User: A phenylalanine on one of the target's strands is surrounded by four aromatic side chains from my 94-residue minibinder. The target is the C-terminal region of a GreA/GreB transcription elongation factor from Owenweeksia hongkongensis.

Target: MNKKELFENLNSILENKISILKEAFAEKREDLLSESKSTAGDKHETGRAMIQLEQEKLSSQLVQLQKQRDMLIRINPKKQCNTVQMGALVETDKGAYFISTGLGQIKHEGSLIFAIAPTSPVAQAMLGKSVNDTFEFNSTKQTIHSIA

Starting binder: QFLYYSANYSPEEAKKFAEELAAKGKPSEIAKLAIDYLQYYDGDDYEELRKELEELLANGASDEEIIEKLLEVADFLTMSPDEFLDMIDYFQSQ

Backbone model:
């Protein structure tokens, strides 16, 4: 598996998710402004409140994705890692993990890979380990086959 | 409630997704997989969703209640129905 290509794919996925949320946020903002102007007064006050709550949620998600992008761009995808650490691509007998940013499940070249932050519980179970080491997570034991 | 899935799924998409989840297996077993998967993320919101799923299971929630919560989880994770179903398939094969 080519770590540089995976890294570039993750950047593309993040930019796309950010773009989609920015568009959704802009649409809800326009809906809210339109609702306020129409104020046929007795339109649903609760409807406006629900649009505001959704906009706040979208804003929070956008901030989170932007932080994830900022974390990802600081990784050097050409650096060879010999232990599980930030920037490592880890392959086990159960899966593939890129220790980077918490995007979760990613499909790359037909395979599932998990982009996980080093602070996540699953990453914490394997940090600092080397090839041929084992770790346990959720009552499942995994053996590290490669680290890049 | 509707704020979450109106942002990512139409009502028709949500209904189809719920039917596909119910076809994957017992909702309580799928919820256990989702509980485990939420540990792939870090942050208070992911822990809260995990605890909410655990409480539903502990309280003997109906299949419908569990499926509804799973839709909220997938929406919060910004996963498409296909991505979420693929995750379930992956963990069921482990």
């Amino acid at each position: 598996m080519n770590k540089k290509e995976l890294f570039e794919n993750l950047n593309s996925i993040l930019e796309n998710k950010i773009s989609i949320l920015k568009e959704a946020f802009a649409e809800k903002r326009e809906d809210l402004l339109s609702e306020s102007k129409s104020t046929a007064g007795d339109k649903h006050e609760t409807g406006r409140a629900m649009i505001q709550l959704e906009q706040e949620k979208l804003s929070s998600q956008l901030v989170q994705l932007q932080k994830q992008r900022d974390m990802l761009i600081r990784i050097n995808p050409k650096k060879q890692c010999n232990t599980v650490q930030m920037g490592a691509l880890v392959e086990t007998d159960k899966g593939a993990y890129f220790i980077s940013t918490g995007l979760g499940q990613i499909k790359h070249e037909g395979s599932l890979i998990f982009a996980i932050a080093p602070t996540s519980p699953v990453a914490q179970a394997m940090l600092g380990k080397s090839v041929n080491d084992t770790f346990e997570f959720n009552s499942t034991k995994q053996t590290i086959h490669s680290i890049a | 409630q509707f704020l979450y899935y109106s942002a990512n799924y139409s009502p028709e998409e949500a209904k189809k997704f719920a039917e596909e989840l119910a076809a994957k297996g017992k909702p309580s077993e799928i919820a256990k997989l989702a509980i485990d998967y939420l540990q792939y993320y870090d942050g208070d919101d992911y822990e809260e969703l995990r605890k909410e799923l655990e409480e539903l299971l502990a309280n003997g929630a109906s299949d419908e209640e569990i499926i509804e919560k799973l839709l909220e989880v997938a929406d919060f994770l910004t996963m498409s129905p296909d991505e979420f179903l693929d995750m379930i398939d992956y963990f069921q094969s482990q």

How does the binder sit?

Advisor: That residue is target Phe114, met by binder Tyr37, Tyr40, Tyr90 and Phe91. Binder helices 2 and 5 lie against the target's strands and loops, while helix 4 reaches a helical surface. Every complex here is a model, so every binding outcome is a prediction rather than a measurement.

User: What happens with the binder mutations Gln39→Tyr, Tyr40→Val, Glu47→Leu and Asp75→Thr?

Advisor: Predicted binding is greatly reduced. Tyr39 loses hydrogen bonds to target Val122 and Asn138. The small Val40 keeps target Ile116 and Val122 but no longer reaches Tyr97, Phe114 or Phe137. Thr75 gives up a salt bridge to target Lys57 for a backbone hydrogen bond with Gln61. Position 47 makes no steady contact either way.

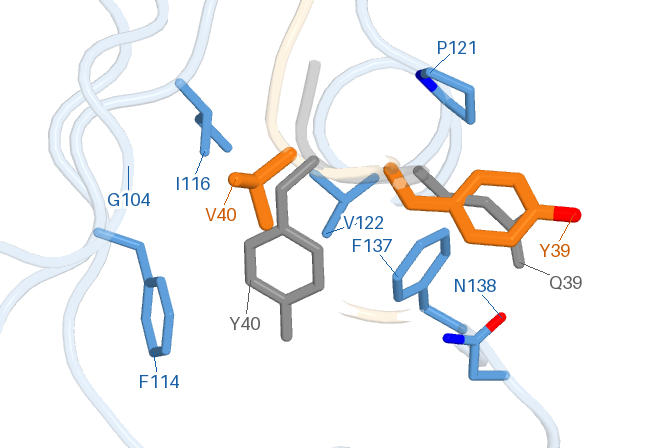
Binder Tyr40→Val and Gln39→Tyr near target Phe114, Val122 and Asn138, with old side chains gray, new ones orange and target residues blue. These views use one predicted model apiece and draw its polar contacts as dashes; the text goes by what most predictions agree on, which may be fewer bonds.

User: And Tyr37→Leu with Asp86→Glu?

Advisor: This mutant is predicted to bind much more weakly. Tyr37, in helix 2, packs against target Phe114 and hydrogen-bonds to the Gln105 backbone, and leucine does neither. Glu86 preserves the salt bridge to target Lys107, so the missing tyrosine is the likelier cause.

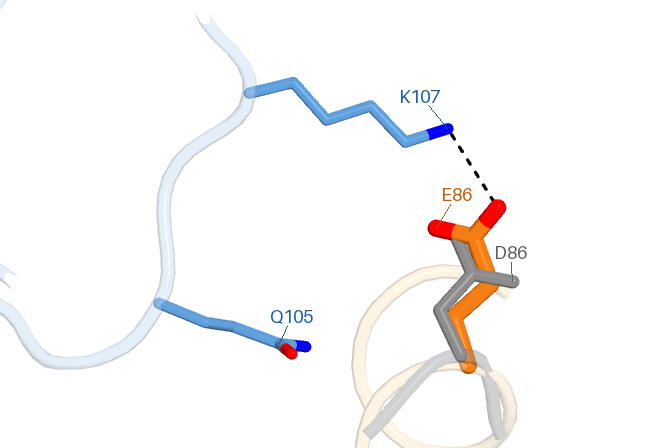
Binder Asp86→Glu beside target Gln105 and Lys107.

User: What about Gln39→Tyr with Tyr40→Phe?

Advisor: Predicted affinity decreases sharply. Tyr39 still rests on target Pro121 and Phe137 but again lacks both hydrogen bonds. Phe40 retains most of the hydrophobic patch, losing only target Tyr97. The cost may therefore lie mainly at 39, though the two are not separated.

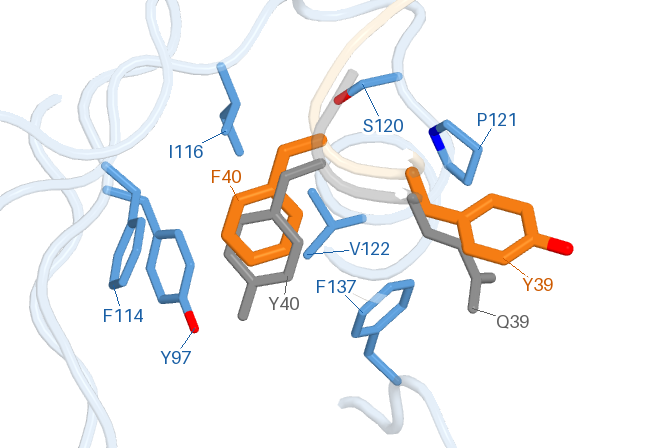
Binder Tyr40→Phe and Gln39→Tyr among target Tyr97, Phe114, Pro121 and Phe137.

User: How do Gln39→Glu, Thr78→Pro, Glu83→Asp and Tyr90→Thr fare?

Advisor: Computed binding goes far down, and the model cannot place the binder reliably. Proline lacks the hydroxyl with which Thr78 can hydrogen-bond to target Lys17, and threonine lacks the ring Tyr90 lays on target Leu112 and Phe114. These losses are plausible causes, but no single mutation can be blamed.

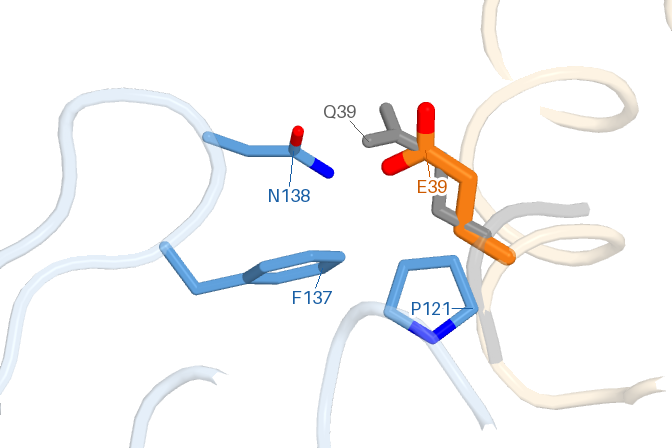
Binder Gln39→Glu near target Pro121, Phe137 and Asn138.

User: Suppose the mutations are Leu3→Ala, Tyr4→Ile, Tyr40→Glu and Tyr90→Arg.

Advisor: Predicted affinity is far lower, with no dependable binding mode. Both tyrosines at 40 and 90 cover hydrophobic target surface, where charged replacements would probably pay to shed their water. Tyr4's packing on target Lys57 is also at stake, whereas Leu3 has no steady contact.

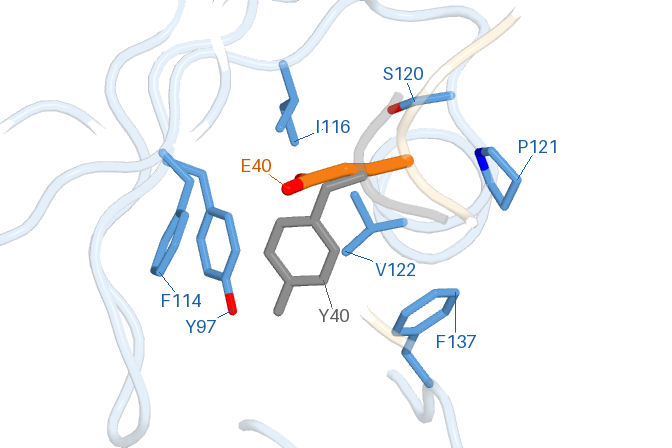
Binder Tyr40→Glu, overlaid on the earlier design's pose, near target Phe114, Ile116 and Val122.

User: What do Gln39→Arg and Phe76→Tyr do?

Advisor: Predicted binding is improved, making this the best design so far, and both mutations carry forward. Like glutamine, arginine is flexible with a hydrogen-bonding tip, and it keeps the same contacts with target Pro121, Val122, Phe137 and Asn138. Tyr76 only grazes target Ser60 and Gln61, so neither position's contacts explain the gain. Elsewhere, binder Tyr5 and Ala7 settle onto target Glu54 and Leu58, and binder Asp36 adds a backbone hydrogen bond with target Asn138.

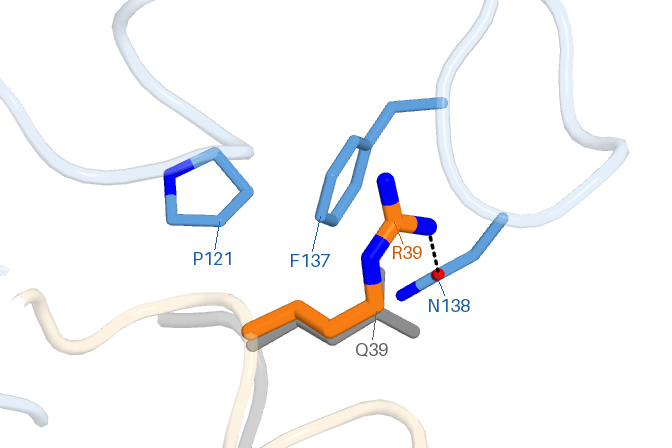
Binder Gln39→Arg beside target Pro121, Phe137 and Asn138.

User: On that design, what about Tyr40→Trp and Asp86→Leu?

Advisor: Computed binding drops steeply. Trp40 touches the same target residues as tyrosine, although binder Tyr37 leaves target Phe114, perhaps displaced by the larger ring. Leu86 packs on target Gln105 and Leu112 but cannot pair with the charge of Lys107. Either change could be responsible.

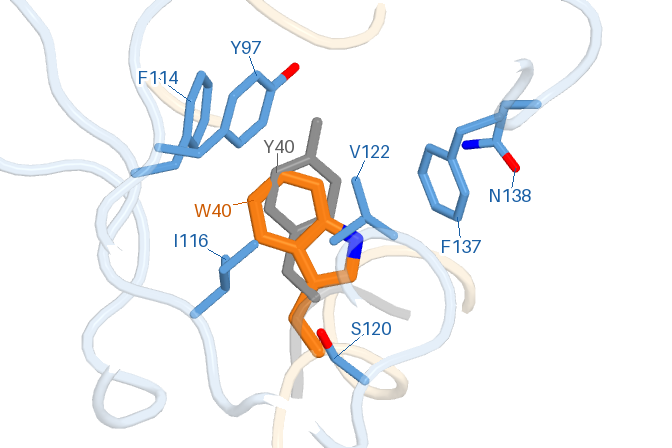
Binder Tyr40→Trp among target Phe114, Ile116, Val122 and Phe137.

User: And Arg39→Tyr with Gln94→Asn?

Advisor: Predicted affinity is much lower. Tyr39 keeps its packing and the backbone bond to target Val122, but loses the hydrogen bond to Asn138, as in the earlier Tyr39 mutants. The binder's terminal Gln94 has only a glancing contact to lose, which points toward 39. A rigid ring there seems unable to reach target Asn138 suitably.

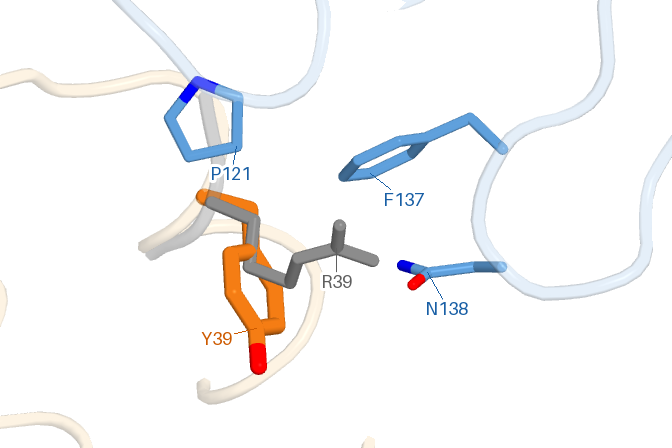
Binder Arg39→Tyr near target Pro121, Phe137 and Asn138.

User: What comes of Asp36→Pro, Tyr37→Ile, Tyr41→His and Glu47→Val?

Advisor: Binding is predicted to be far weaker, and the binder's placement becomes uncertain. Proline may distort helix 2 where Asp36 meets target Asn138, and isoleucine cannot supply Tyr37's ring or hydroxyl. Histidine also shrinks the ring that Tyr41 rests on target Gly102 and Gly104. Their individual shares are unknown.

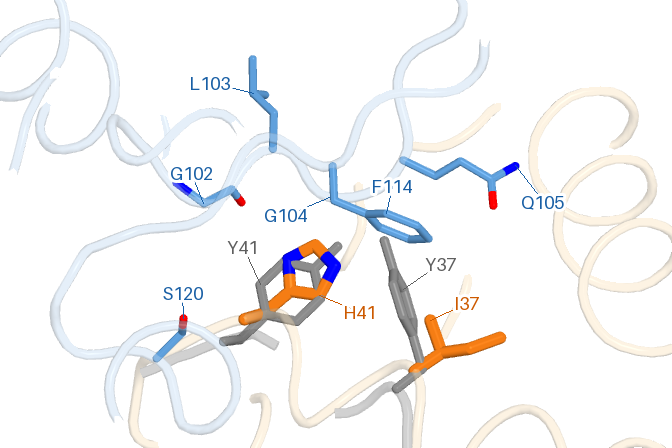
Binder Tyr41→His and Tyr37→Ile near target Gly102, Gly104, Gln105 and Phe114.

User: How about Tyr5→Met and Asp42→Asn, both in loops?

Advisor: Predicted affinity decreases greatly. Asp42 hydrogen-bonds to target Thr119 and sits against Ser120, while the neutral Asn42 bonds to the target's Gly102 backbone instead. That loop may prefer a carboxylate as its hydrogen-bond acceptor. Met5 also loses target Met50, though it keeps Glu54 and gains a backbone bond with Lys57.

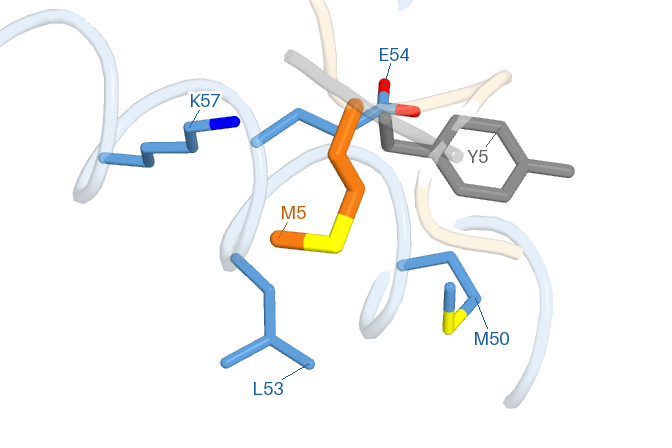
Binder Tyr5→Met beside target Met50, Glu54 and Lys57.

User: What of Tyr5→His, Tyr46→His, Met87→Asn and Tyr90→Glu?

Advisor: Computed binding goes down by a wide margin. His5 loses target Met50 and Glu54, and His46 loses a hydrogen bond to target Gln64. Asn87 and Glu90 both bond to target Gln105, and Glu90 pairs with Lys107. However, position 90 abandons target Phe114 and the Lys94 backbone, and binder Tyr37 loses Phe114 too. The new polar contacts apparently cannot compensate.

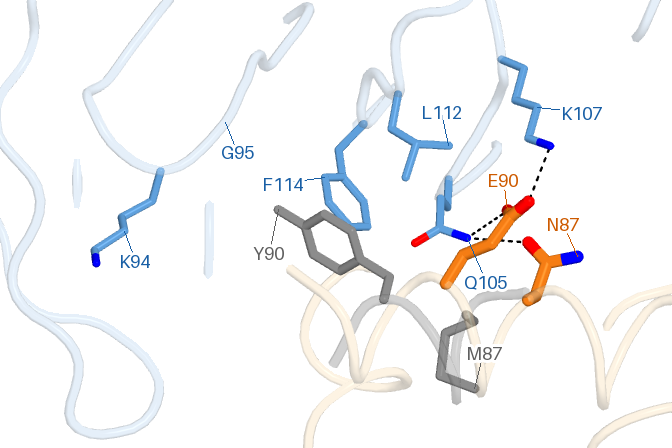
Binder Tyr90→Glu and Met87→Asn near target Gln105, Lys107, Leu112 and Phe114.

User: And Phe2→Met, Tyr5→Arg, Asp75→Glu and Tyr76→His?

Advisor: Predicted affinity increases, so all four carry forward in the best design so far. Arg5 keeps the packing on target Met50 and Glu54 and adds a salt bridge to Glu54. The longer Glu75 retains its salt bridge to target Lys57 and now packs against it as well. Met2 has no steady contact, and His76 only brushes target Gln61. Positions 5 and 75 are thus the likeliest contributors, though neither is tested alone.

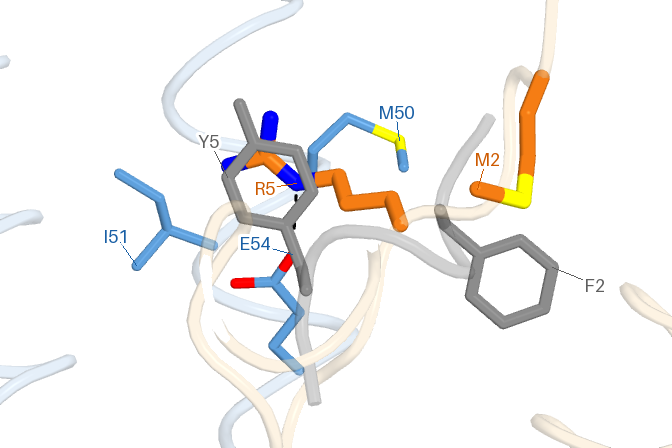
Binder Tyr5→Arg and Phe2→Met, with target Met50, Ile51 and Glu54.

User: From there, what about Arg39→Glu, Asp42→Gly, Glu75→Asp and Glu83→Asp?

Advisor: Predicted binding is strongly reduced. The binder shifts, and Glu39 and Gly42 lose the hydrogen bonds to target Val122, Asn138 and Thr119. The shorter acids at 75 and 83 lose salt bridges to target Lys57 and Lys17. Asp75 does reach that lysine in the starting design, so its loss here may reflect the shift.

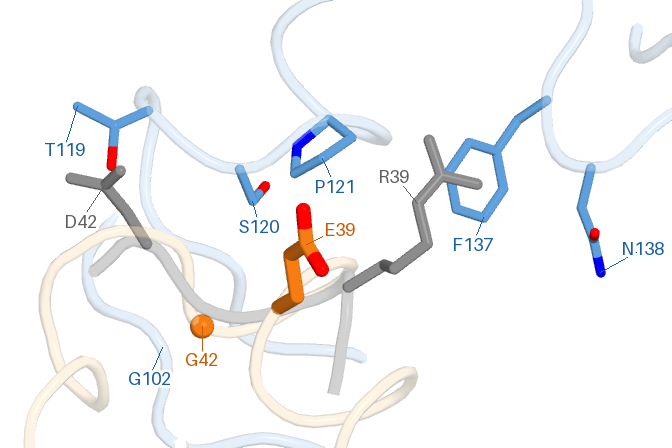
Binder Arg39→Glu and Asp42→Gly near target Thr119, Ser120, Pro121 and Asn138.

User: How does a mutant with Asp36→Glu, Tyr40→Phe, Glu83→Leu and Phe91→Gln do?

Advisor: It is predicted to bind far more weakly, without a trustworthy pose. Leu83 cannot form a salt bridge with target Lys17, and Gln91 removes a ring from target Phe114. The subtler changes at 36 and 40, facing target Asn138 and the hydrophobic patch, may also contribute.

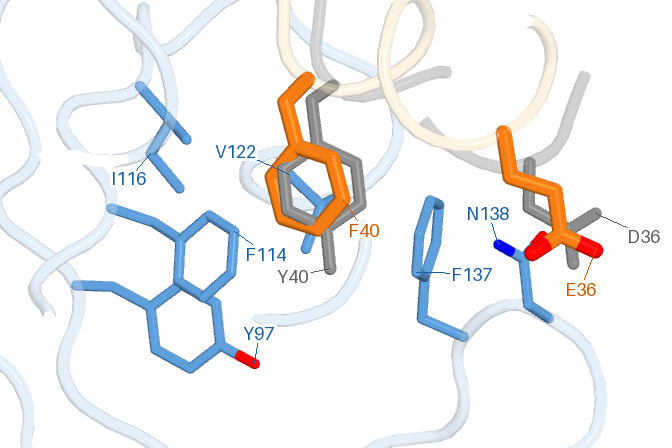
Binder Tyr40→Phe and Asp36→Glu near target Phe114, Phe137 and Asn138.

User: What happens with Arg5→Phe, Tyr40→Leu, Asp42→Gly and Glu75→Val?

Advisor: Computed binding falls heavily, and no clear arrangement emerges. The mutations remove the charges that pair with target Glu54 and Lys57, the side chain that bonds to target Thr119, and the central ring. Losing these anchors together probably explains it.

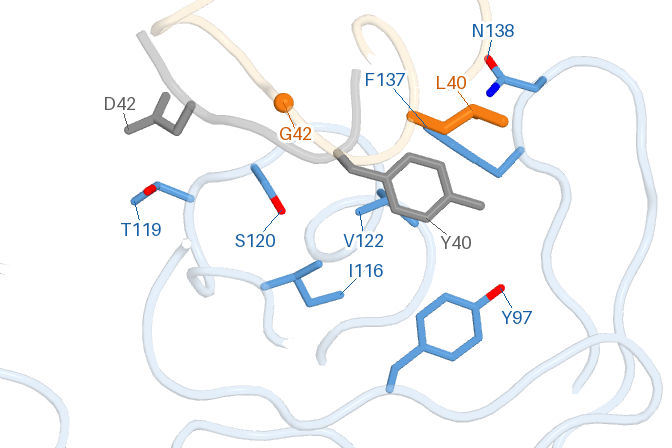
Binder Tyr40→Leu and Asp42→Gly, overlaid on the earlier design's pose, near target Ile116, Thr119 and Val122.

User: And Asp36→Tyr with Phe91→Asp?

Advisor: Predicted affinity is far lower, and the modelled pose is unreliable. A bulky Tyr36 may crowd target Asn138, where aspartate fits closely, while Asp91 puts a charge in place of a ring on target Phe114.

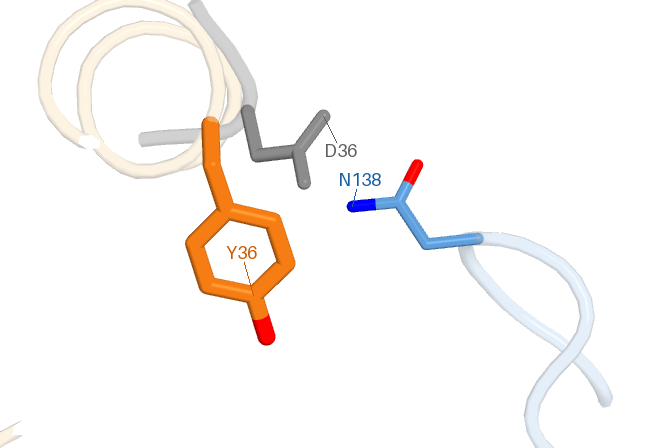
Binder Asp36→Tyr beside target Asn138.

User: Which design is best overall?

Advisor: The one carrying Phe2→Met, Tyr5→Arg, Gln39→Arg, Asp75→Glu and Phe76→His relative to the start. It is predicted to bind much more tightly than the starting design, with a confidently modelled interface.

Final binder: QMLYRSANYSPEEAKKFAEELAAKGKPSEIAKLAIDYLRYYDGDDYEELRKELEELLANGASDEEIIEKLLEVAEHLTMSPDEFLDMIDYFQSQ

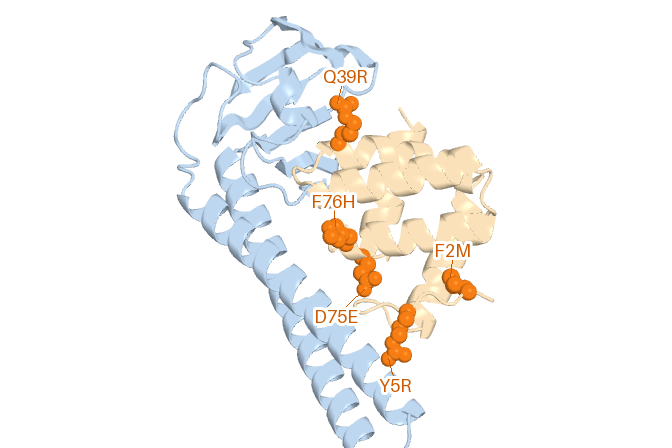
The final complex, with the target pale blue, the binder pale orange and side chains that differ from the start as orange spheres.

User: What does this target want from a binder?

Advisor: The predictions favor aromatic cover around target Phe114: binder Tyr40 spanning the hydrophobic patch, Tyr37 and Tyr90 combining packing with hydrogen bonds to the target backbone, and Phe91 alongside. At binder 39 they favor arginine or glutamine, which can pack while bonding to target Asn138. Binder Asp36 and Asp42 suit target Asn138 and Thr119, and binder Tyr41 covers target Gly104.

Around this core they favor complementary charges, with binder Arg5, Glu75, Glu83 and Asp86 facing target Glu54, Lys57, Lys17 and Lys107, respectively. Because the mutations come in groups, these preferences are inferences. They argue against tyrosine or glutamate at binder 39, replacing the core rings with small or charged side chains, and giving up the salt bridges or Asp42's hydrogen bond.